# Nanobody replacements on the helical face of a Pleurotus MIT domain

A tyrosine is the only aromatic residue in the site examined here, a helical surface of an MIT domain-containing protein from Pleurotus where aliphatic side chains lie among charged and polar ones. The binder is a nanobody of 116 residues. All structures and outcomes described here are computed, and none has been measured.

Target sequence: MHGAEKGTLQQALSMAQEAVKLDTAKDSHGAVRAYIQSIKTLDTVIQRLTSSSQPDELQRVTSIRDTYIERVKLLSQRYSIPNEFNPQSQS

Starting nanobody: EVQLVESGGGLVQAGGSLGLSCSASGLDFSEATMGWYRQAPGKQREFVARILLRGSTTYADTVKGRFTISRDNAKNTVYLQMNSLKPEDTAVYYCSSLTLLFEEYWGQGTLVTVSS

A model of the two together, with the target as the first chain:
Amino acid sequence: MHGAEKGTLQQALSMAQEAVKLDTAKDSHGAVRAYIQSIKTLDTVIQRLTSSSQPDELQRVTSIRDTYIERVKLLSQRYSIPNEFNPQSQS
Amino acid sequence: EVQLVESGGGLVQAGGSLGLSCSASGLDFSEATMGWYRQAPGKQREFVARILLRGSTTYADTVKGRFTISRDNAKNTVYLQMNSLKPEDTAVYYCSSLTLLFEEYWGQGTLVTVSS
Repeated sequence: MHGAEKGTLQQALSMAQEAVKLDTAKDSHGAVRAYIQSIKTLDTVIQRLTSSSQPDELQRVTSIRDTYIERVKLLSQRYSIPNEFNPQSQS
Repeated sequence: EVQLVESGGGLVQAGGSLGLSCSASGLDFSEATMGWYRQAPGKQREFVARILLRGSTTYADTVKGRFTISRDNAKNTVYLQMNSLKPEDTAVYYCSSLTLLFEEYWGQGTLVTVSS
């Protein structure tokens, strides 16, 4: 993984640490927002890894992003939080 | 201390089946993404399968339809059922886990040899 990608990954992980904190504290709206910020930052890393043909790192980062998406879906569905991963709650 | 211990590797004839398991300890298994990777001699490690917190699965194209990943959260165990095995599936198979905080753990691997 190159230096710029590593820095962006660290930003995404810092956002995820905040999301987990909020999740544990039962602040589900805050947790969902923080997870989504992390997901978007991870998407940037994934795009760069795809362009530079780093398949091992691509799979690791994709696994993380998908894990956070599943958590967002769970929280959003349970607490009716509208977002791009829970559009049924946008009404 | 997180430990992942694979078992079930061995020698099997082409067309045969083999089930792998991975026992996890020292982590919150129900909140971890679990996966299988493999590495053939002289090649880079490659993704095989993963299973997310809620049971959603993803497979490498080369194993899709032949391999099935599953998890039993009560036993802290992830499984890989391998059917219709080919010599190309010969590799050391590694269990992996990934926590919500991006903590990555690996087992020591189990060798699968598929003979023709």

Numbering runs sequentially along each chain and follows no antibody scheme. At the start, the nanobody's CDR2 lies along the target from Q59 to L74, while CDR3 reaches a largely nonpolar patch formed by target L9, L13, V20, I64 and Y68. Binder T33 in CDR1 hydrogen-bonds to target T67, and framework F47 rests on target Q59. Each trial makes one or two replacements in the reference, the best design up to that point, and is compared with it.

## Trial 1: S56G/F102Y

Binder S56 in CDR2 only grazes target E70, whereas F102 in CDR3 packs against target L9, L13 and I64. Replacing them with glycine and tyrosine is predicted to boost binding greatly, and this design becomes the reference.

Y102 keeps target L13 and I64, exchanges L9 for R60 and V61, and hydrogen-bonds to R60. G56 remains peripheral. A ring with a polar tip plausibly suits the border between nonpolar and charged surface, although the glycine may share the credit.

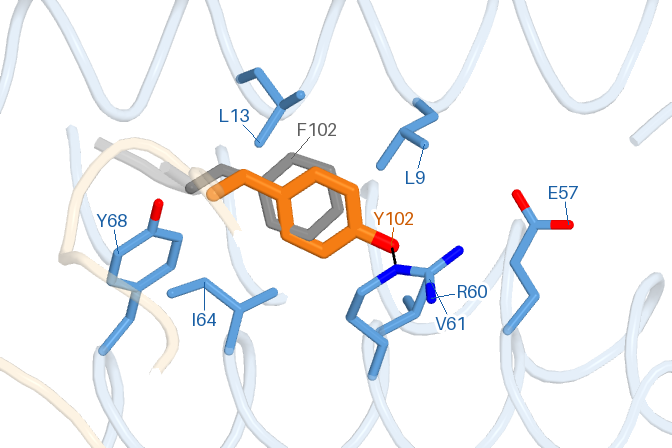
F102Y among target L13, E57, R60, V61 and I64, with the old side chain in gray, the new one in orange and target residues in blue. Here and below, any dashes link polar atoms that lie close in one sampled model; some don't hold up in repeat predictions, and the text doesn't count them.

## Trial 2: R54T/L101F

In CDR2, binder R54 lies against target E70 and L74 and makes a backbone hydrogen bond to E70. In CDR3, L101 covers target Q17 and V20. Threonine and phenylalanine at these positions are predicted to diminish binding sharply.

F101 keeps the leucine's partners, but T54 retains only the packing on E70, and binder L52 and L53 also lose their hold on that glutamate. A loosened CDR2 could explain the loss, whichever replacement causes it.

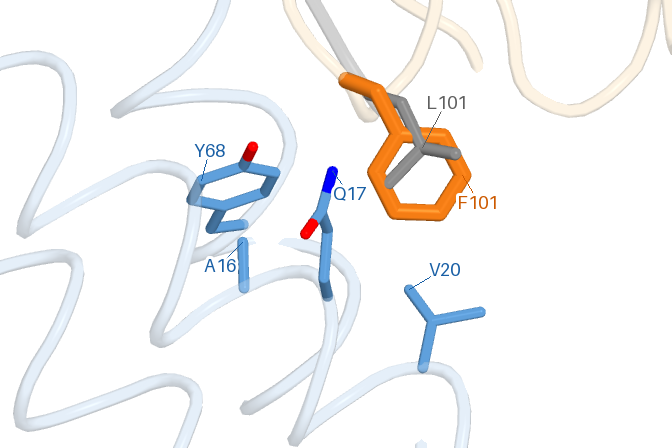
L101F beside target A16, Q17, V20 and Y68.

## Trial 3: L98K/L101Y

Both replacements remove CDR3 leucines: L98, which sits on target R60, S63 and I64, and L101, on Q17 and V20. Predicted binding falls steeply.

The nanobody adopts another pose, in which neither K98 nor Y101 has a stable partner. A lysine would bring positive charge close to target R60 and onto nonpolar I64, a likely difficulty, though the tyrosine's part cannot be separated.

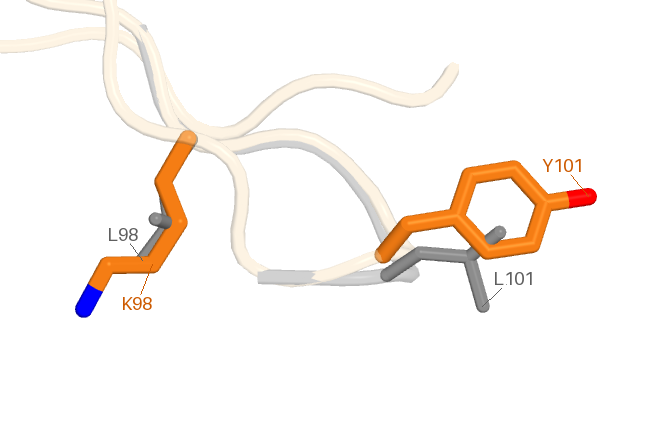
L98K/L101Y with the old binder laid onto the new pose, where no target residue is near enough to draw.

## Trial 4: L52H/L100E

Binder L52 in CDR2 spans target D66 and E70. L100 in CDR3 packs on target V20 and Y68, and its backbone hydrogen-bonds to Y68. Histidine and glutamate here are predicted to diminish binding by a wide margin.

The binder docks differently, and neither new residue engages the target consistently. The cost of burying a carboxylate against valine and an aromatic ring is one probable cause.

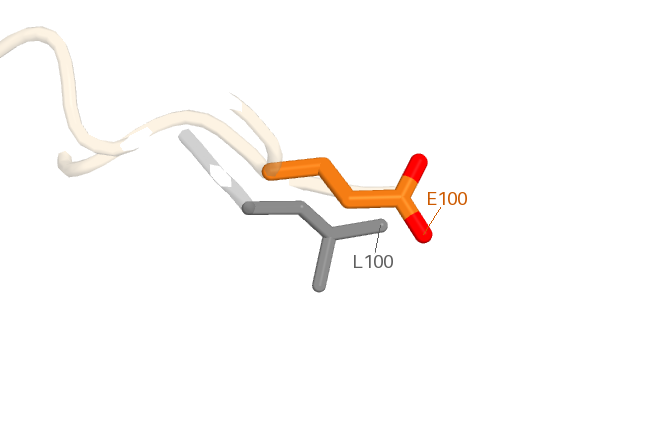
L100E with the old binder laid onto the new pose and no target residue within drawing range.

## Trial 5: L52H/L98F

The histidine replacement of binder L52, on target D66 and E70, is now paired with phenylalanine in place of L98, on target R60, S63 and I64. The result is a large predicted loss of binding.

H52 keeps both acidic partners, but F98 touches only S63. Binder L53 also loses its packing on target T67 and its backbone bond to E70. The ring may fit poorly where leucine sat, or the histidine may disturb CDR2.

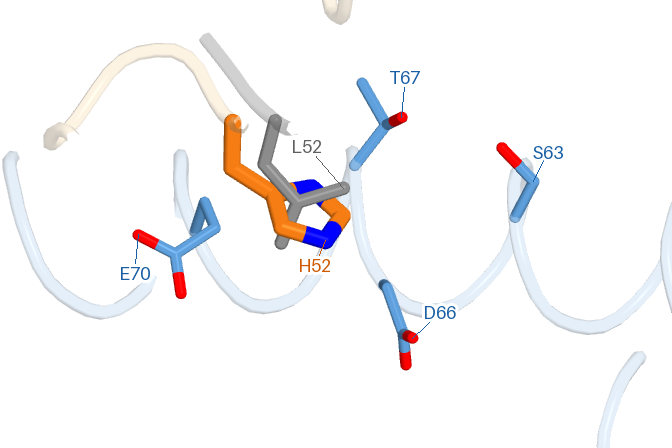
L52H near target S63, D66, T67 and E70.

## Trial 6: R54T

Threonine alone replaces binder R54, the residue lying over target E70 and L74. This is predicted to diminish binding, though less severely than in trial 2.

T54 still packs on both residues and hydrogen-bonds to E70, so the contacts explain little. The arginine's positive charge beside the glutamate may be what is missing. The comparison also suggests that L101F added to the earlier loss.

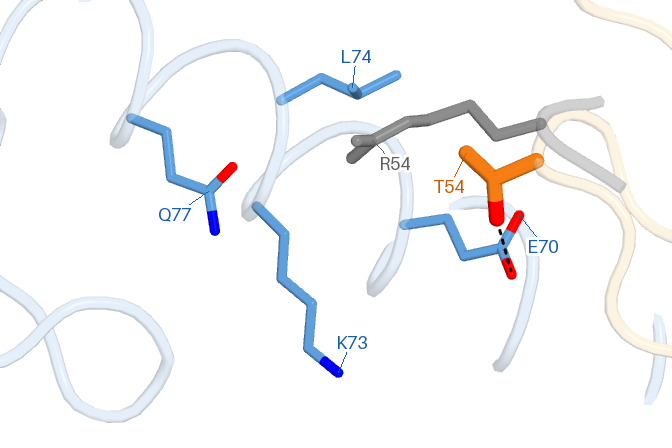
R54T with target E70, K73, L74 and Q77.

## Trial 7: L100N/L101F

These adjacent CDR3 leucines together cover target Q17, V20 and Y68. With asparagine and phenylalanine in their places, modelled binding is much weaker.

N100 hardly reaches V20 or Y68 and lacks the backbone bond, while F101 keeps only V20. A short polar amide is probably a poor cover for this patch, and the phenylalanine may compound the problem.

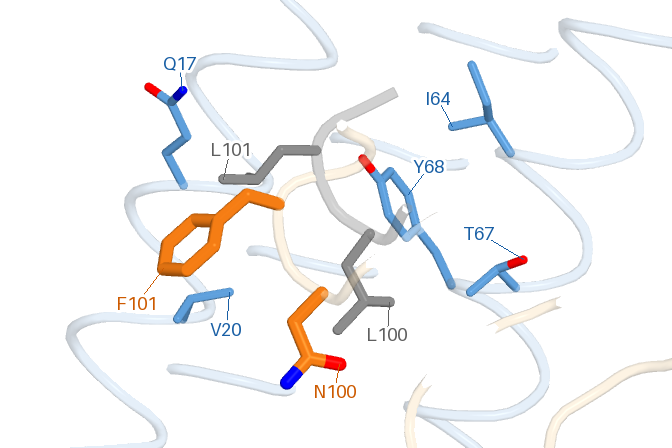
L100N/L101F facing target Q17, V20, I64, T67 and Y68.

## Trial 8: L100V/Y102L

Binder L100, on target V20 and Y68, becomes valine, and Y102, on target L13, R60, V61 and I64, becomes leucine. The pair is predicted to diminish binding substantially.

V100 preserves the backbone bond to Y68 but trades V20 for R71. L102 touches L13, I64 and Y68, giving up V61 and the hydrogen bond to R60. Both side chains are smaller than before, which suggests that nonpolar character is insufficient without the right reach.

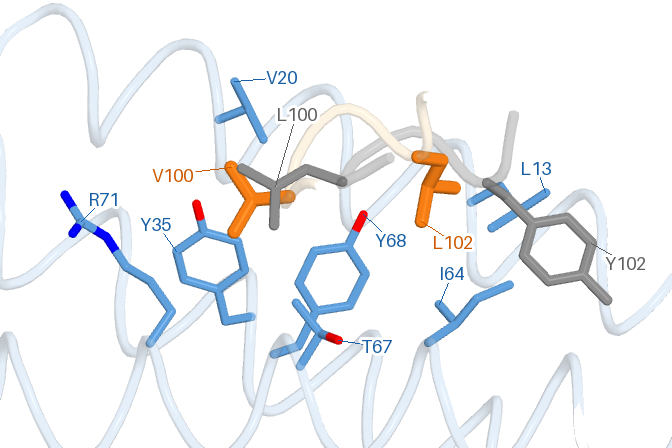
L100V/Y102L with target L13, V20, I64, Y68 and R71.

## Trial 9: E104Q

Binder E104 in CDR3 forms a salt bridge with target R60, and glutamine keeps its shape while removing the charge. The replacement is predicted to boost binding and is carried into the reference.

Q104 packs on R60, and binder Y102 gains a backbone hydrogen bond to the same arginine. An exposed salt bridge often contributes little, because water competes for both partners. The neutral amide may also sit more easily near target D56 and E57.

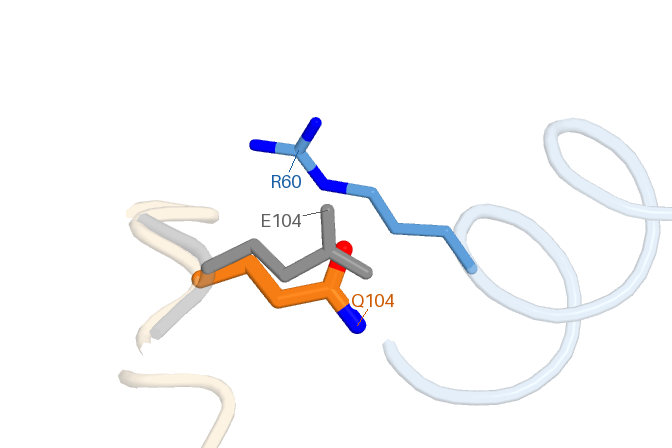
E104Q next to target R60.

## Trial 10: R50N/R54H

Both CDR2 arginines are replaced: R50, which packs on target D66 and forms a salt bridge with it, and R54, which lies on target E70 and L74. Binding is predicted to drop markedly.

N50 hydrogen-bonds to target S63 instead of engaging D66, and H54 holds E70 but not L74. The loop has shed positive charge opposite an acidic stretch of helix, which probably accounts for much of the effect.

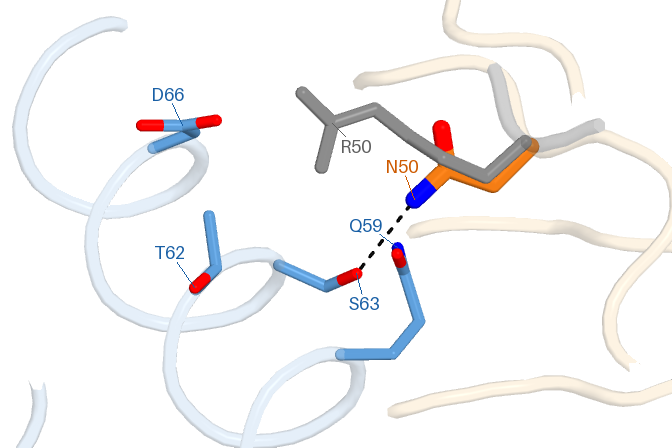
R50N among target Q59, T62, S63 and D66.

## Trial 11: D28T/E31K

Neither D28 nor E31, both in the binder's CDR1, has a persistent contact with the target. Threonine and lysine in their places are predicted to boost binding, giving a new reference.

T28 and K31 also stay clear of the target, so contacts offer no explanation. A more positive CDR1 might complement the acidic site from a distance, or the loop's conformation might benefit. Neither replacement is tested alone.

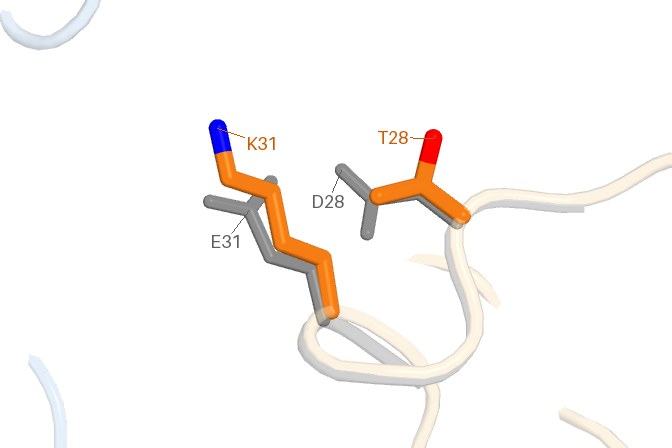
D28T/E31K, with no target residue close enough to be drawn.

## Trial 12: L98V/L101Y

Valine shortens binder L98, which contacts target R60, S63 and I64, and tyrosine enlarges L101, which contacts Q17 and V20. Together they are predicted to diminish binding.

Y101 keeps both partners, but V98 reaches only I64, and binder L100 no longer packs on target Y68. Valine may be too short to fill the space. Because L101Y also appears in trial 3, the far larger loss there points toward the lysine at position 98.

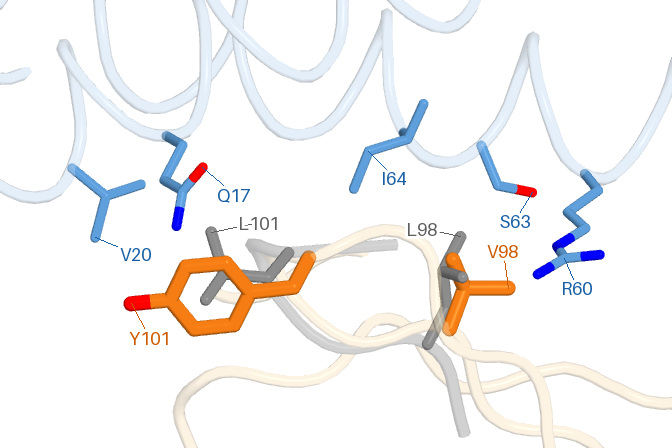
L98V/L101Y against target Q17, V20, R60, S63 and I64.

## Trial 13: L98D

Aspartate alone takes the place of binder L98 over target R60, S63 and I64. A severe fall in predicted binding follows.

The pose shifts, D98 finds no lasting partner, and even the salt bridge from binder R50 to target D66 disappears. The nearby target R60 does not rescue an acid here. With the lysine, phenylalanine and valine variants, this suggests a need for a nonpolar side chain of leucine's size.

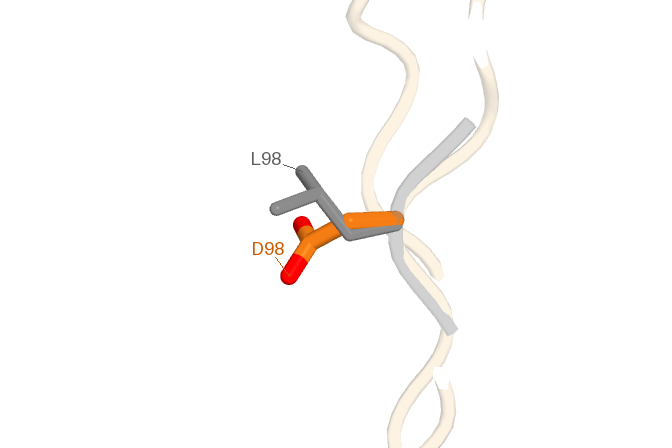
L98D with the old binder laid onto the new pose, where no target residue lies close enough to draw.

## Trial 14: L52D/Q104Y

Binder L52, on target D66 and E70, becomes aspartate, and Q104, on target R60, becomes tyrosine. These replacements are predicted to diminish binding heavily.

No reliable pose emerges, so new contacts cannot be assigned. Repulsion between D52 and the target's flanking carboxylates is a reasonable guess, with the tyrosine's effect unknown.

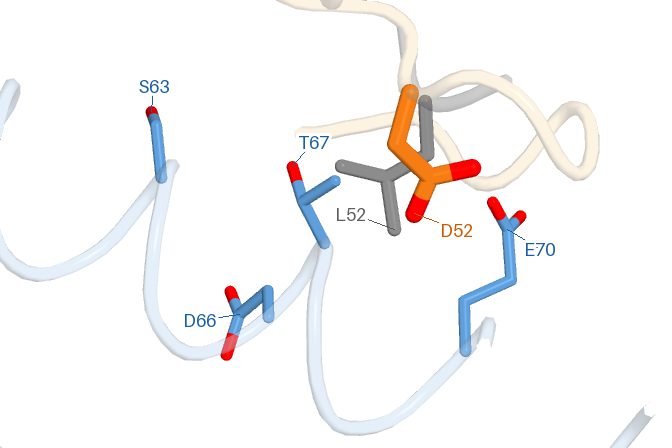
L52D near target S63, D66, T67 and E70, with the variant laid onto the earlier design's pose.

## Trial 15: G55L/T99D

Binder G55 in CDR2 merely brushes target E70, as T99 in CDR3 does target I64. Leucine and aspartate leave predicted binding essentially unchanged, and the reference stands.

Both new residues remain marginal, although binder G56 gains a backbone hydrogen bond to E70. These positions probably lie at the rim of the interface, with room for added bulk or charge, unless opposing effects cancel.

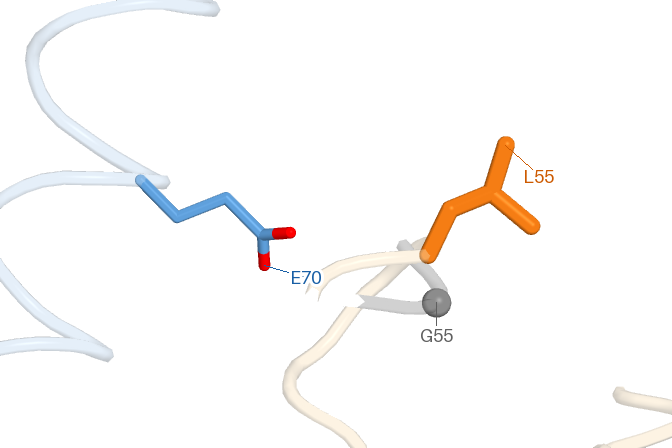
G55L beside target E70.

## Trial 16: R50I

Isoleucine replaces binder R50, the salt-bridge partner of target D66. On its own, this is predicted to diminish binding drastically.

The complex can no longer be modelled with confidence. Isoleucine offers neither the charge nor the length of arginine, and asparagine, which also lacks both, failed to engage D66 in trial 10. This salt bridge therefore seems to help position the binder, unlike the one removed at position 104.

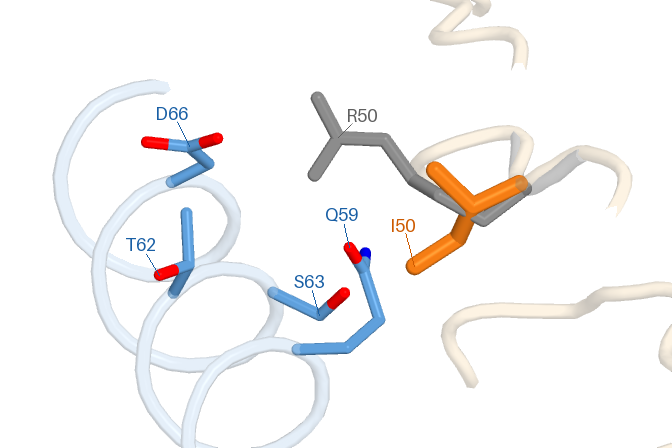
R50I with target Q59, T62, S63 and D66, the variant being laid onto the earlier design's pose.

## Trial 17: E103Y

Binder E103 in CDR3 makes only slight contact with target R60. With tyrosine there, predicted binding stays about level, and the replacement is not retained.

Y103 is just as peripheral, and binder L100 loses its packing on target Y68. The side chain probably faces solvent. Removing an acid from the binder evidently does not always improve the prediction.

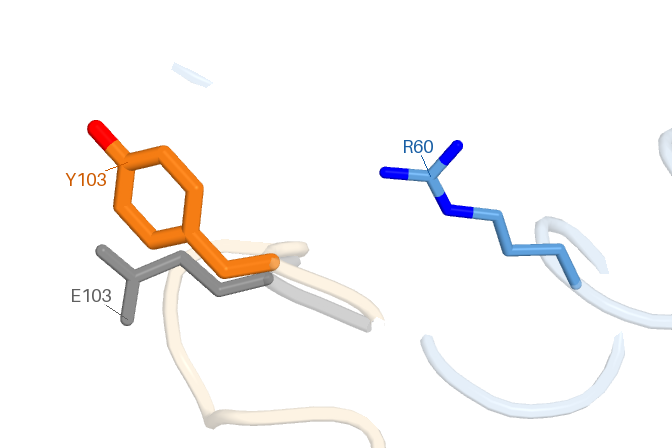
E103Y near target R60.

## Trial 18: R54K/L100Q

Lysine replaces binder R54 on target E70 and L74, and glutamine replaces L100 on target V20 and Y68. Binding is predicted to be far weaker.

The pose is too uncertain to yield contacts. Lysine preserves the positive charge, and even threonine at position 54 caused a smaller loss, so suspicion falls mainly on Q100. Every polar residue tried at that position accompanies a large loss, though always with a second replacement.

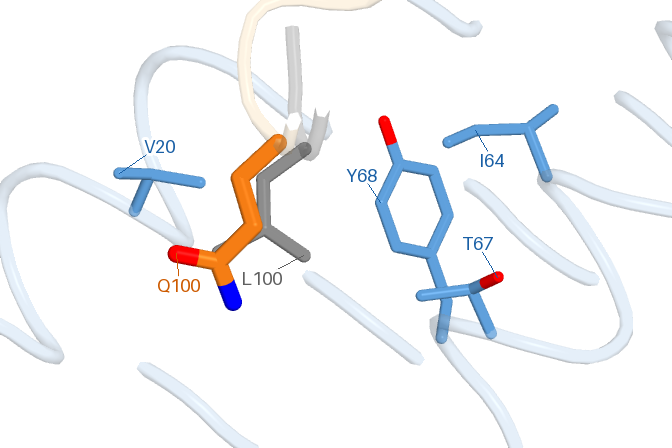
L100Q by target V20, I64, T67 and Y68, with the variant laid onto the earlier design's pose.

## Trial 19: L53K/T99Y

Binder L53 in CDR2 packs on target T67 and makes a backbone hydrogen bond to E70, while T99 only skims target I64. Lysine and tyrosine here are predicted to diminish binding greatly.

No dependable pose is obtained. K53 might forfeit the nonpolar packing and meet repulsion from target R71, or a bulky Y99 might distort CDR3. The trial cannot distinguish these possibilities.

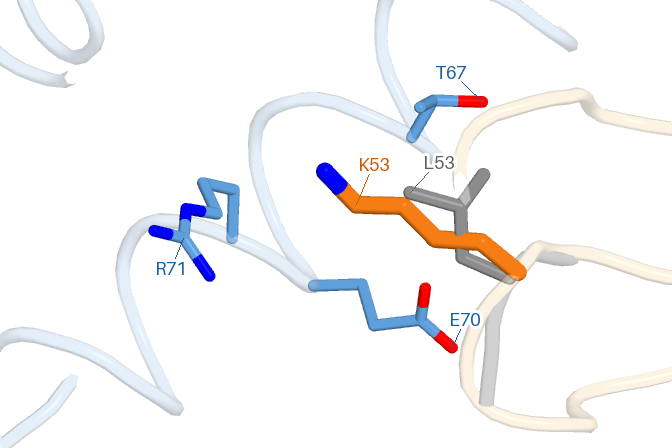
L53K near target T67, E70 and R71, with the variant laid onto the earlier design's pose.

## The design with D28T/E31K/S56G/F102Y/E104Q

The best design overall is the reference established in trial 11, which carries the replacements from trials 1, 9 and 11.

Final nanobody: EVQLVESGGGLVQAGGSLGLSCSASGLTFSKATMGWYRQAPGKQREFVARILLRGGTTYADTVKGRFTISRDNAKNTVYLQMNSLKPEDTAVYYCSSLTLLYEQYWGQGTLVTVSS

It is predicted to bind far more strongly than the starting design, and its interface is modelled with confidence. In this complex, binder Y102 packs on target L9, L13, R60, V61 and I64, with a hydrogen bond to E57 and a backbone bond to R60. Framework R45 forms a salt bridge with target D56.

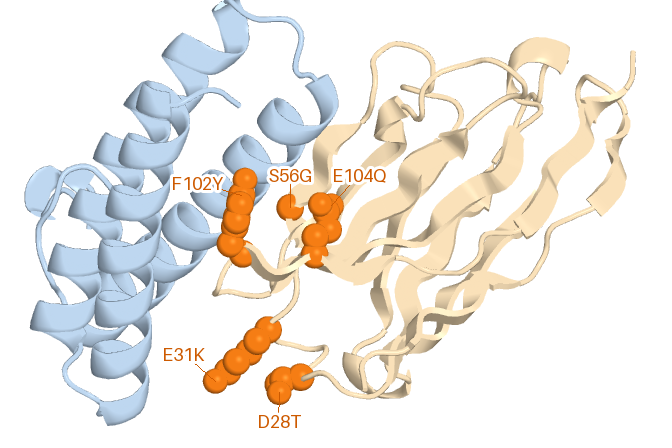
The whole final complex, with the target in pale blue, the binder in pale orange and side chains that differ from the start as orange spheres.

## What the target asks of a binder

The predictions favor a closely fitted nonpolar CDR3: leucine at binder position 98 over target S63 and I64, at 100 over V20 and Y68, and at 101 over Q17 and V20. They favor tyrosine at 102, where the nonpolar patch meets target E57 and R60, and neutral glutamine over glutamate at 104. In CDR2, they favor arginines at 50 and 54, opposite target D66 and E70, with leucines at 52 and 53 lying along the helix. A less acidic CDR1 also appears helpful, while positions 55 and 103 seem tolerant.

The predictions most clearly disfavor an acid at binder position 98 and the loss of arginine at 50 or, less severely, at 54. On the weaker evidence of paired replacements, they also argue against polar residues at 100, an acid or histidine at 52, aromatic rings at 101, and either lysine or a change of size at 98.